Q: The target is a Bacillus NUDIX hydrolase: MNISYTLCFIRKKTLQSDQILMLYRNKNPNKDKWNGVGGKIEKGESPYESCLREIGEETGLIIRNLKEREVVTWNNEGGLYVFTAEYDEGLFINCDEGELDWKEYQWVKQSNDVVSNIPYFLDEIFSELNPMEHSFQYDDKGEITSYHRKSINHQLGVEKCLI

The starting binder is a nanobody, numbered sequentially: QVQLVESGGGSVQAGGSLRLSCAASGTTLRLFWRGWFRQAPGKEREGVAALLKSSGKPYYADSVKGRFTVSLDNAKNTVYLQMNSLKPEDTALYYCAAQAIIVDSSGGLTNKYYWGQGTQVTVSA

Modelled complex:
Amino acid sequence: MNISYTLCFIRKKTLQSDQILMLYRNKNPNKDKWNGVGGKIEKGESPYESCLREIGEETGLIIRNLKEREVVTWNNEGGLYVFTAEYDEGLFINCDEGELDWKEYQWVKQSNDVVSNIPYFLDEIFSELNPMEHSFQYDDKGEITSYHRKSINHQLGVEKCLI
Amino acid sequence: QVQLVESGGGSVQAGGSLRLSCAASGTTLRLFWRGWFRQAPGKEREGVAALLKSSGKPYYADSVKGRFTVSLDNAKNTVYLQMNSLKPEDTALYYCAAQAIIVDSSGGLTNKYYWGQGTQVTVSA
Repeated sequence: MNISYTLCFIRKKTLQSDQILMLYRNKNPNKDKWNGVGGKIEKGESPYESCLREIGEETGLIIRNLKEREVVTWNNEGGLYVFTAEYDEGLFINCDEGELDWKEYQWVKQSNDVVSNIPYFLDEIFSELNPMEHSFQYDDKGEITSYHRKSINHQLGVEKCLI
Repeated sequence: QVQLVESGGGSVQAGGSLRLSCAASGTTLRLFWRGWFRQAPGKEREGVAALLKSSGKPYYADSVKGRFTVSLDNAKNTVYLQMNSLKPEDTALYYCAAQAIIVDSSGGLTNKYYWGQGTQVTVSA
């Protein structure tokens, strides 16, 4: 099973609001749905490096506390590494992939307009608990037919120091 | 540690040009973002231009598009900001910034931004 993608949920939390940066997709897969920021891991990149690159390319934001959290898999065929980060300040927004907007955390959990797997894992990735693999099965129409989660026996990678 | 040193600031008349330089140094320099921010007195710091090292793709604030160009000299580990057609509203303290992946005190990975001390640009009417 090849885990070839990254996905990041960037959170902006204040005393008055609790928001996740969402990308309204203009391309398949997940066209016309809100998702986190991410993309394909390129040759020679670690998952962490890929995620950081994608955030820069797609949002231009300065973020802090980027952390690899959990794994999401589908149909025993593919998967992605899920990251969390905190908003710090804006630089630019580059929206080649779609429209960026800040959405309330609770809206993201409850909306039918988000990618359907997100409500299953969103709280977990922000919970500081032991990392999980979230395994999904989909039918030919793209609807979730089963969901299973399990602890990852190996730690999500301790990545080599890049300094 | 990564150290960033800006140079090239100064005073110029409206319509003039300046080139800012930011040299980076340190024992290991794997930097993903190199860019420029500015802060005018009494205003919040704002992004001006940035370069993603992986793609070479530049990014610009709308207020500077077509007038400013960001570029990187990998051999000198130096990022430049060429500022043309300068306007009084470009007057600000200009900061160089860079982003790296580091190992935090718990042994996990995190990201960090490094900032220069700033170089003043003053554009008179």

How does it sit?

A: Its CDR1 and CDR2 loops meet the target helix carrying E49, L52 and E57. CDR3 covers target Y48 and reaches the backbone around I63 to L66, while the framework rests against target I62 and forms a salt bridge with E89. All structures and binding changes here are predictions, not measurements.

Q: In CDR3, G107 only grazes target V158. What does G107F do?

A: It is predicted to weaken binding, and the variant has no reliable placement on the target. The loop may need glycine's flexibility or lack room for a ring.

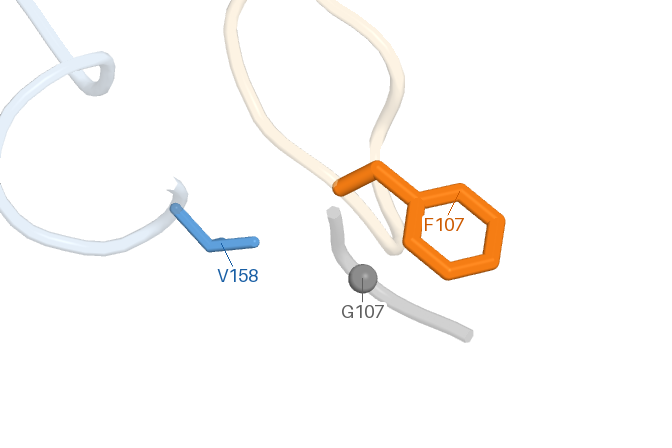
G107F beside target V158, with the old side chain gray, the new one orange and target residues blue. Here and below, any dashes link polar atoms that lie close in one sampled model; the discussion ignores those that don't recur across predictions.

Q: What about A50T, S54T, G107K and L109T together? In CDR2, A50 and S54 brush target L91 and R53, respectively; L109 in CDR3 lies against target Y48 and E159.

A: The set is computed to be unfavorable, with no dependable pose. Losing the glycine again, or shortening the leucine, could contribute.

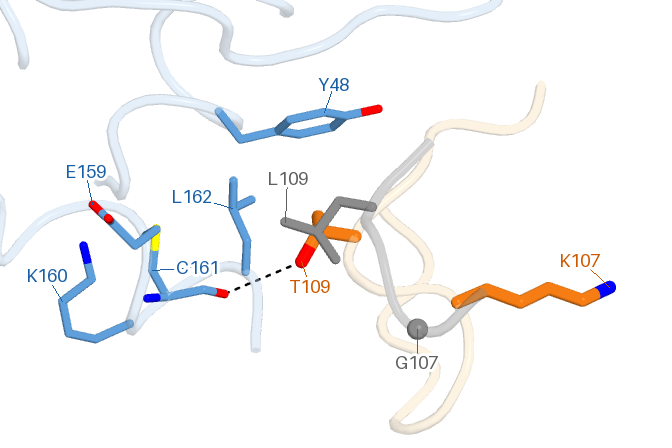
L109T and G107K with target Y48 and E159 to L162.

Q: N111 in CDR3 touches target L52, hydrogen-bonds through its backbone to Y48, and bonds to the target backbone at I63, N65 and L66. How does N111W fare?

A: Binding is predicted to weaken greatly, and no convincing pose emerges. Asparagine's small amide can both donate and accept hydrogen bonds, an arrangement a bulky indole probably cannot reproduce.

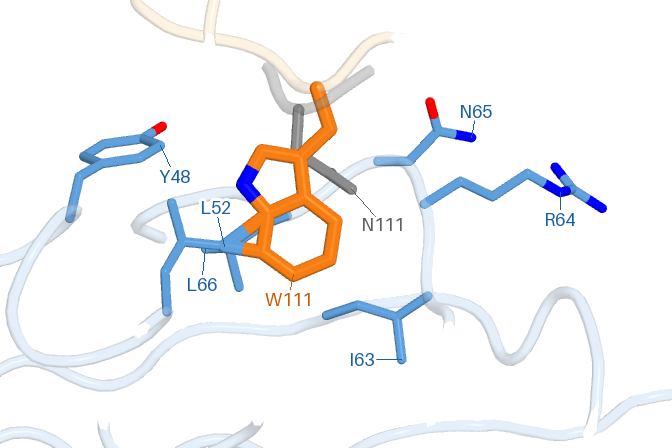
N111W with target Y48, L52 and I63 to L66.

Q: Take R30L, Y59W, Q99E and T110S. R30 in CDR1 forms a salt bridge with target E49, and Y59 in CDR2 lies against target E57, bonding to its backbone. In CDR3, Q99 meets target L52 and T110 skims Y48, N65 and L66.

A: This is computed to be highly unfavorable, leaving the pose uncertain. Removing a positive charge and adding a negative one may suit this glutamate-rich surface poorly, though neither change is isolated.

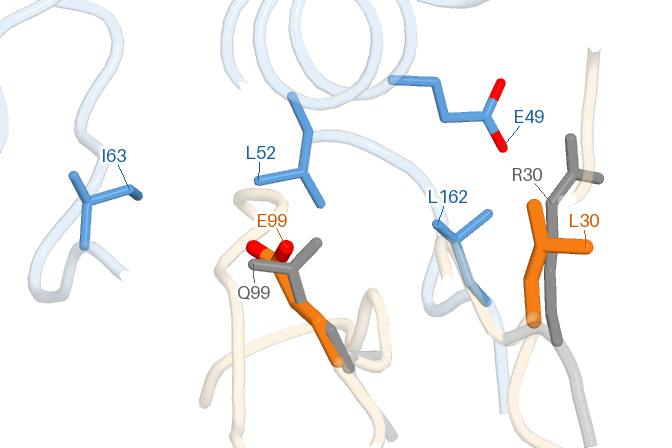
R30L and Q99E near target E49, L52 and I63, overlaid on the earlier pose.

Q: Y113 in CDR3 rests on target I62. And Y113L?

A: Weaker binding is predicted, without a trustworthy pose. Leucine is a reasonable chemical partner for isoleucine, so the contacts don't explain this.

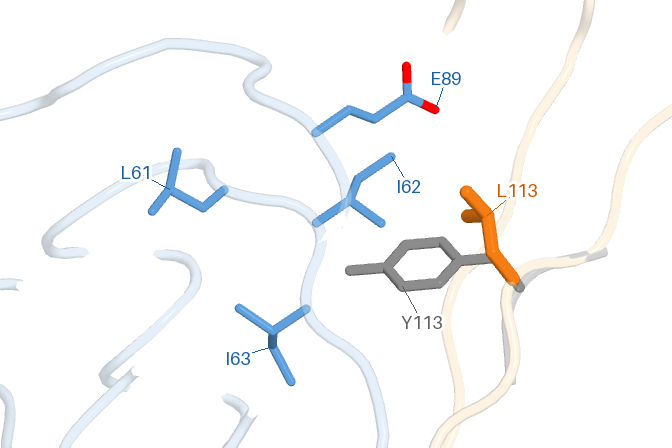
Y113L near target I62 and E89, overlaid on the earlier pose.

Q: Suppose R30H, S55W, L109Y and Y113R come together. S55 in CDR2 lightly touches target E57; the others contact target E49, Y48 and E159, and I62, as before.

A: They are predicted to weaken binding sharply, and the placement is unresolved. Histidine may give up the salt bridge, and arginine may suit nonpolar I62 poorly.

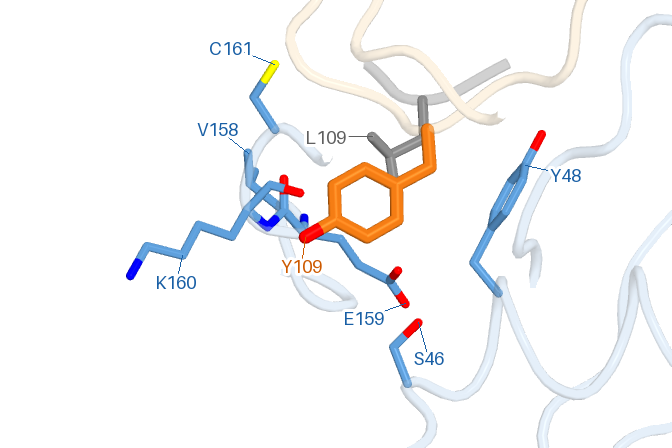
L109Y near target Y48, V158 and E159, overlaid on the earlier pose.

Q: How about F32I, L52A, T110A and Y113P? F32 in CDR1 sits against target E49 and L52, and the binder's own L52, in CDR2, against target E57. T110 has its glancing contacts, and Y113 meets target I62.

A: The combination is computed to be highly favorable and becomes the current lead. The pose shifts: I32 and A52 both add contact with target R53, P113 keeps I62, and A110 just brushes Y48. Binder W33 gains target I62, while binder S54 and S55 hydrogen-bond to R53 and E57, respectively. Smaller side chains may let the loops settle closer to the helix, but no single mutation can take the credit.

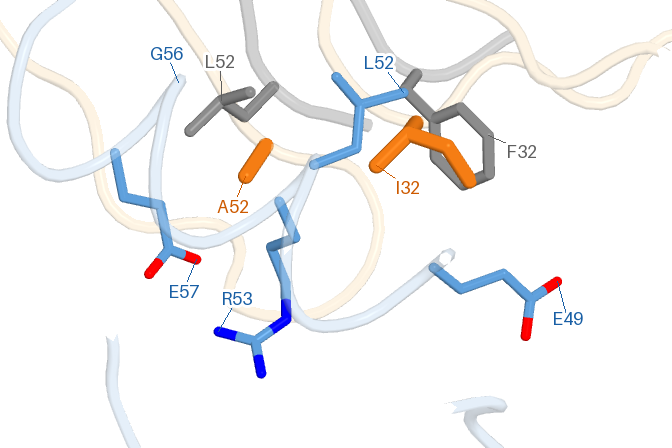
F32I and L52A with target E49, L52, R53, G56 and E57.

Q: On that lead, what of R30T, Y59I, L109I and N111L? R30 now pairs with target E49 and E159, and L109 contacts target Y48 and G157 to E159. Y59 and N111 retain their hydrogen bonds.

A: A large loss of binding is predicted, with no reliable pose. Leucine is close to asparagine in size but lacks its amide, one plausible cause among several.

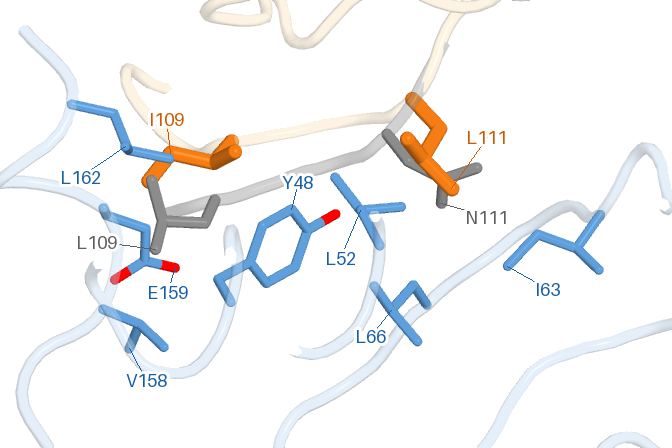
N111L and L109I with target Y48, L52, I63, L66 and E159.

Q: And W33Y, K57T, Y59V and N111I? W33 in CDR1 covers target G56, G60 and I62, and K57 in CDR2 forms a salt bridge with target D96. Y59 and N111 bond to the target backbone.

A: These are computed to be very unfavorable, and the binder finds no clear position. Stripping several polar anchors at once probably contributes.

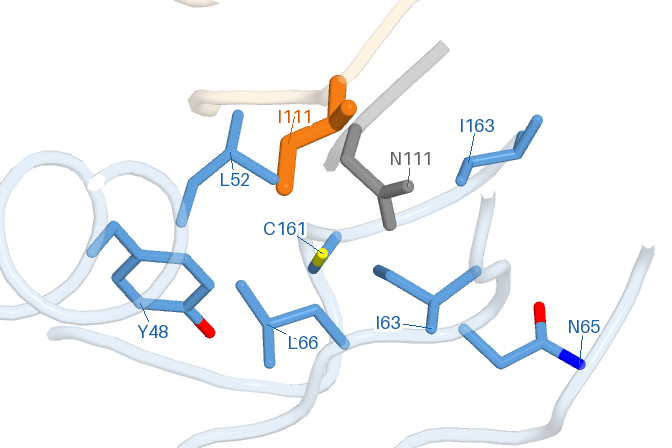
N111I with target Y48, L52, I63, N65 and L66.

Q: Consider A52Y, Q99M, L109R and N111F. A52 meets target R53 and E57; Q99 touches target L52 and I62 and bonds to the I63 backbone. L109 and N111 flank target Y48.

A: Predicted binding falls steeply, with no credible pose. Both amides that bond to target I63 are gone, and the new rings may crowd the interface.

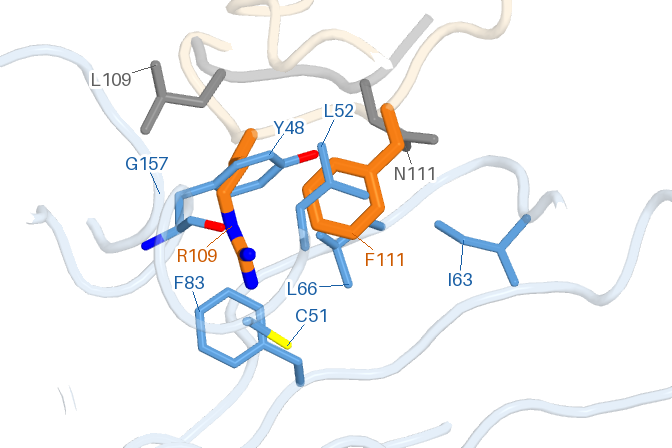
N111F and L109R near target Y48, L52, I63 and G157, overlaid on the earlier pose.

Q: I32 lies along target E49, L52 and R53. What happens with I32R alone?

A: It is predicted to weaken binding greatly, leaving the pose in doubt. Although target E49 offers an opposite charge, arginine would also face nonpolar L52 and positive R53, which likely favor a compact hydrophobic residue.

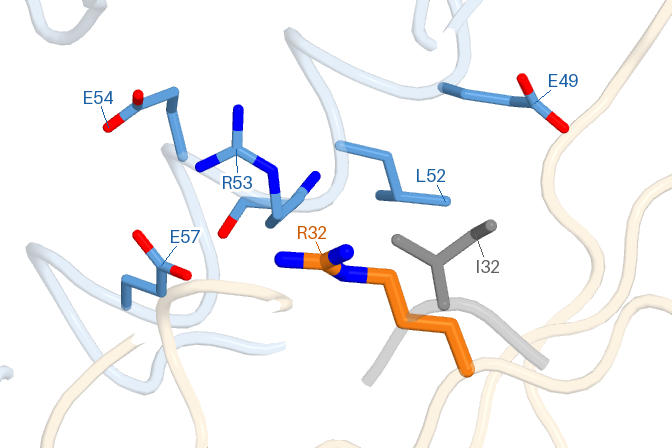
I32R near target E49, L52 and R53, overlaid on the earlier pose.

Q: What about A52H, S54W, Q99Y and A100W? S54 hydrogen-bonds to target E45 and R53, and A100 in CDR3 grazes target L52. A52 and Q99 sit as just described.

A: The computed effect is strongly unfavorable, with no settled placement. Every mutation adds a ring, so crowding and lost hydrogen bonds are both plausible.

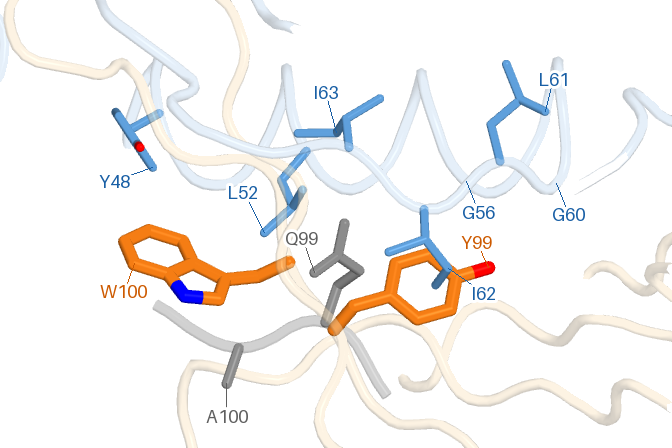
Q99Y and A100W near target L52, I62 and I63, overlaid on the earlier pose.

Q: Take I32Y, S54N, S55L and L109I. I32 and S54 face the target helix, S55 bonds to target E57, and L109 spans target Y48 and G157 to E159.

A: Much weaker binding is predicted. Y32 keeps its helix contacts and adds hydrogen bonds to target E45 and the E49 backbone, and N111 gains contact with Y48. But N54 has no consistent partner, L55 trades its bond for contact with target R53, I109 retains only Y48, and Q99 loses its bond to I63. Those losses apparently outweigh the gains.

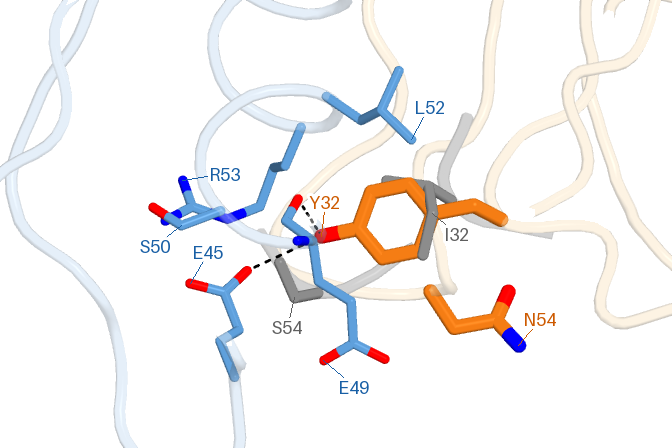
I32Y and S54N with target E45, E49, L52 and R53.

Q: W33 spans target G56, G60 and I62. How does W33V do?

A: It is computed to be unfavorable. Valine reaches only G56, and binder Y59 loses its bond to the target E57 backbone. Glycines leave a flat surface that a broad ring probably covers better.

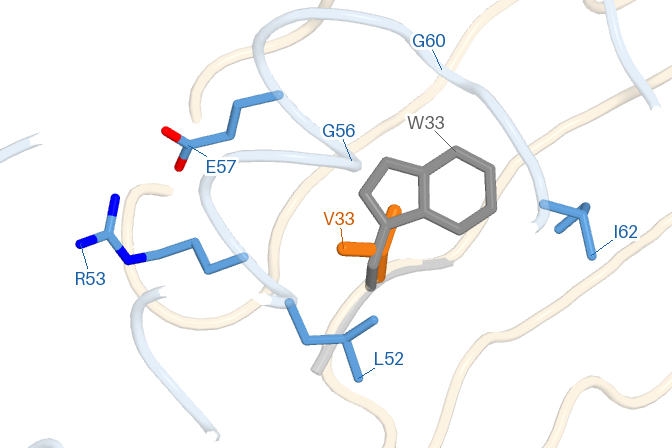
W33V with target G56, E57, G60 and I62.

Q: And Q99L, where the glutamine touches target L52 and I62 and bonds to the I63 backbone?

A: The mutation is predicted to weaken binding. Leucine makes no lasting target contact. Binder S54 switches from target R53 to E57, S55 loses its bond, and I101 leaves target Y48, though K57 gains close contact with target D96. The amide seems to help position the binder despite its nonpolar neighbors.

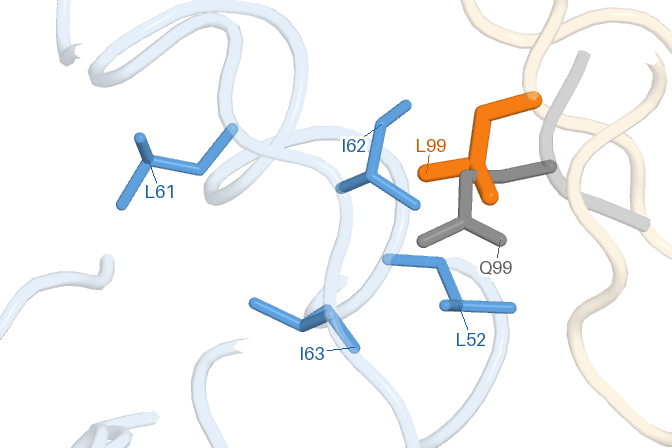
Q99L with target L52 and L61 to I63.

Q: A110 makes only faint contact with target Y48. What does A110N do?

A: It is predicted to strengthen binding, and this variant becomes the current lead. N110 hydrogen-bonds to Y48 through its own backbone, while binder Y59 loses its bond to target E57. Since the new bond doesn't use the side chain, asparagine may help by favoring a suitable loop shape.

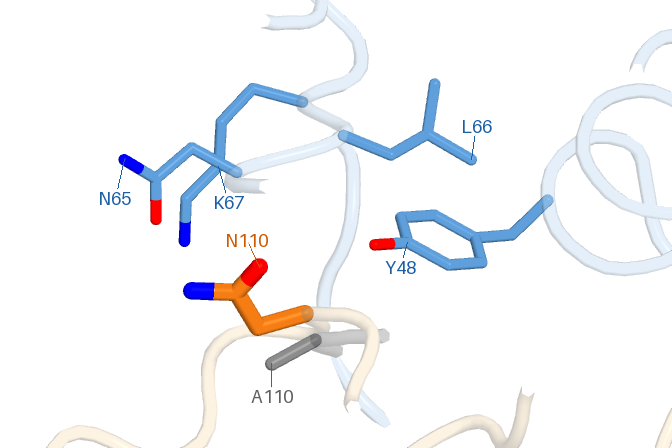
A110N with target Y48, N65, L66 and K67.

Q: In this lead, W33 contacts target G56 and I62. What about W33A?

A: That is computed to be highly unfavorable. Alanine holds no steady contact, and backbone bonds from binder Q99 to target I63 and binder G107 to target E159 disappear, although Y59 gains target E58. As with valine, losing the ring appears to unsettle other contacts.

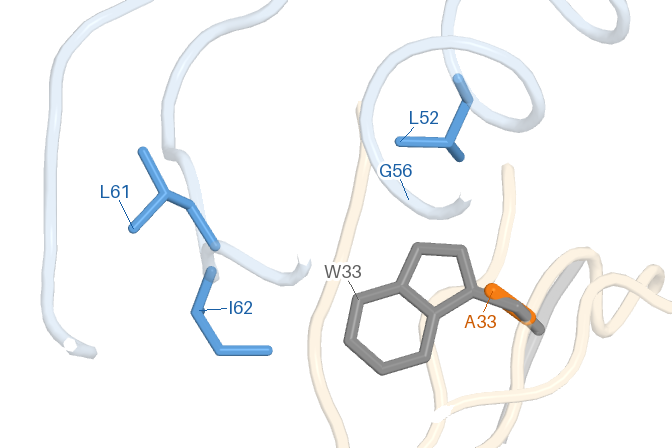
W33A with target L52, G56, L61 and I62.

Q: Which design is best overall?

A: The A110N variant, which differs from the start by F32I, L52A, T110N and Y113P. It is predicted to bind much more strongly than the start, with moderate confidence in the modelled interface.

Its sequence is: QVQLVESGGGSVQAGGSLRLSCAASGTTLRLIWRGWFRQAPGKEREGVAALAKSSGKPYYADSVKGRFTVSLDNAKNTVYLQMNSLKPEDTALYYCAAQAIIVDSSGGLNNKPYWGQGTQVTVSA

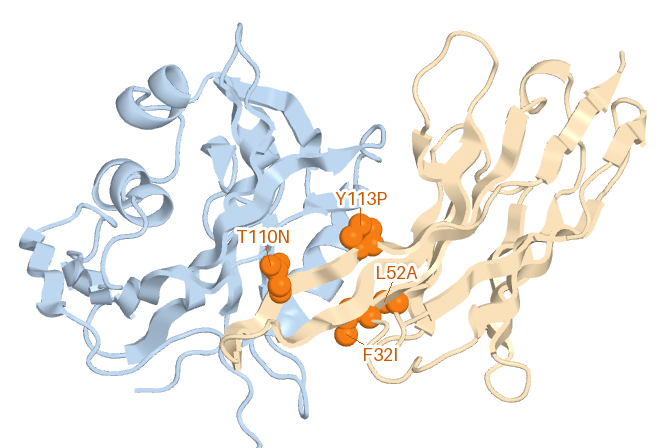
The final complex, with the target pale blue, the binder pale orange and side chains that differ from the start as orange spheres.

Q: What does this target want from a binder?

A: The predictions favor amides at binder positions 111 and 99 to hydrogen-bond with the target backbone around I63, and tryptophan at 33 to cover target G56 and I62. They also favor asparagine at 110 beside target Y48 and glycine at 107 near E159.

With less direct evidence, they favor I32 and A52 against the target helix, P113 against target I62, serines at 54 and 55 for target R53 and E57, and L109 between target Y48 and E159. Binder R30, R45 and D104 supply salt bridges to target E159, E89 and K67, respectively, though none is varied alone.

The predictions argue against hydrophobic replacements for the amides at 99 and 111, shrinking W33, arginine at 32, and adding several bulky rings along the helix.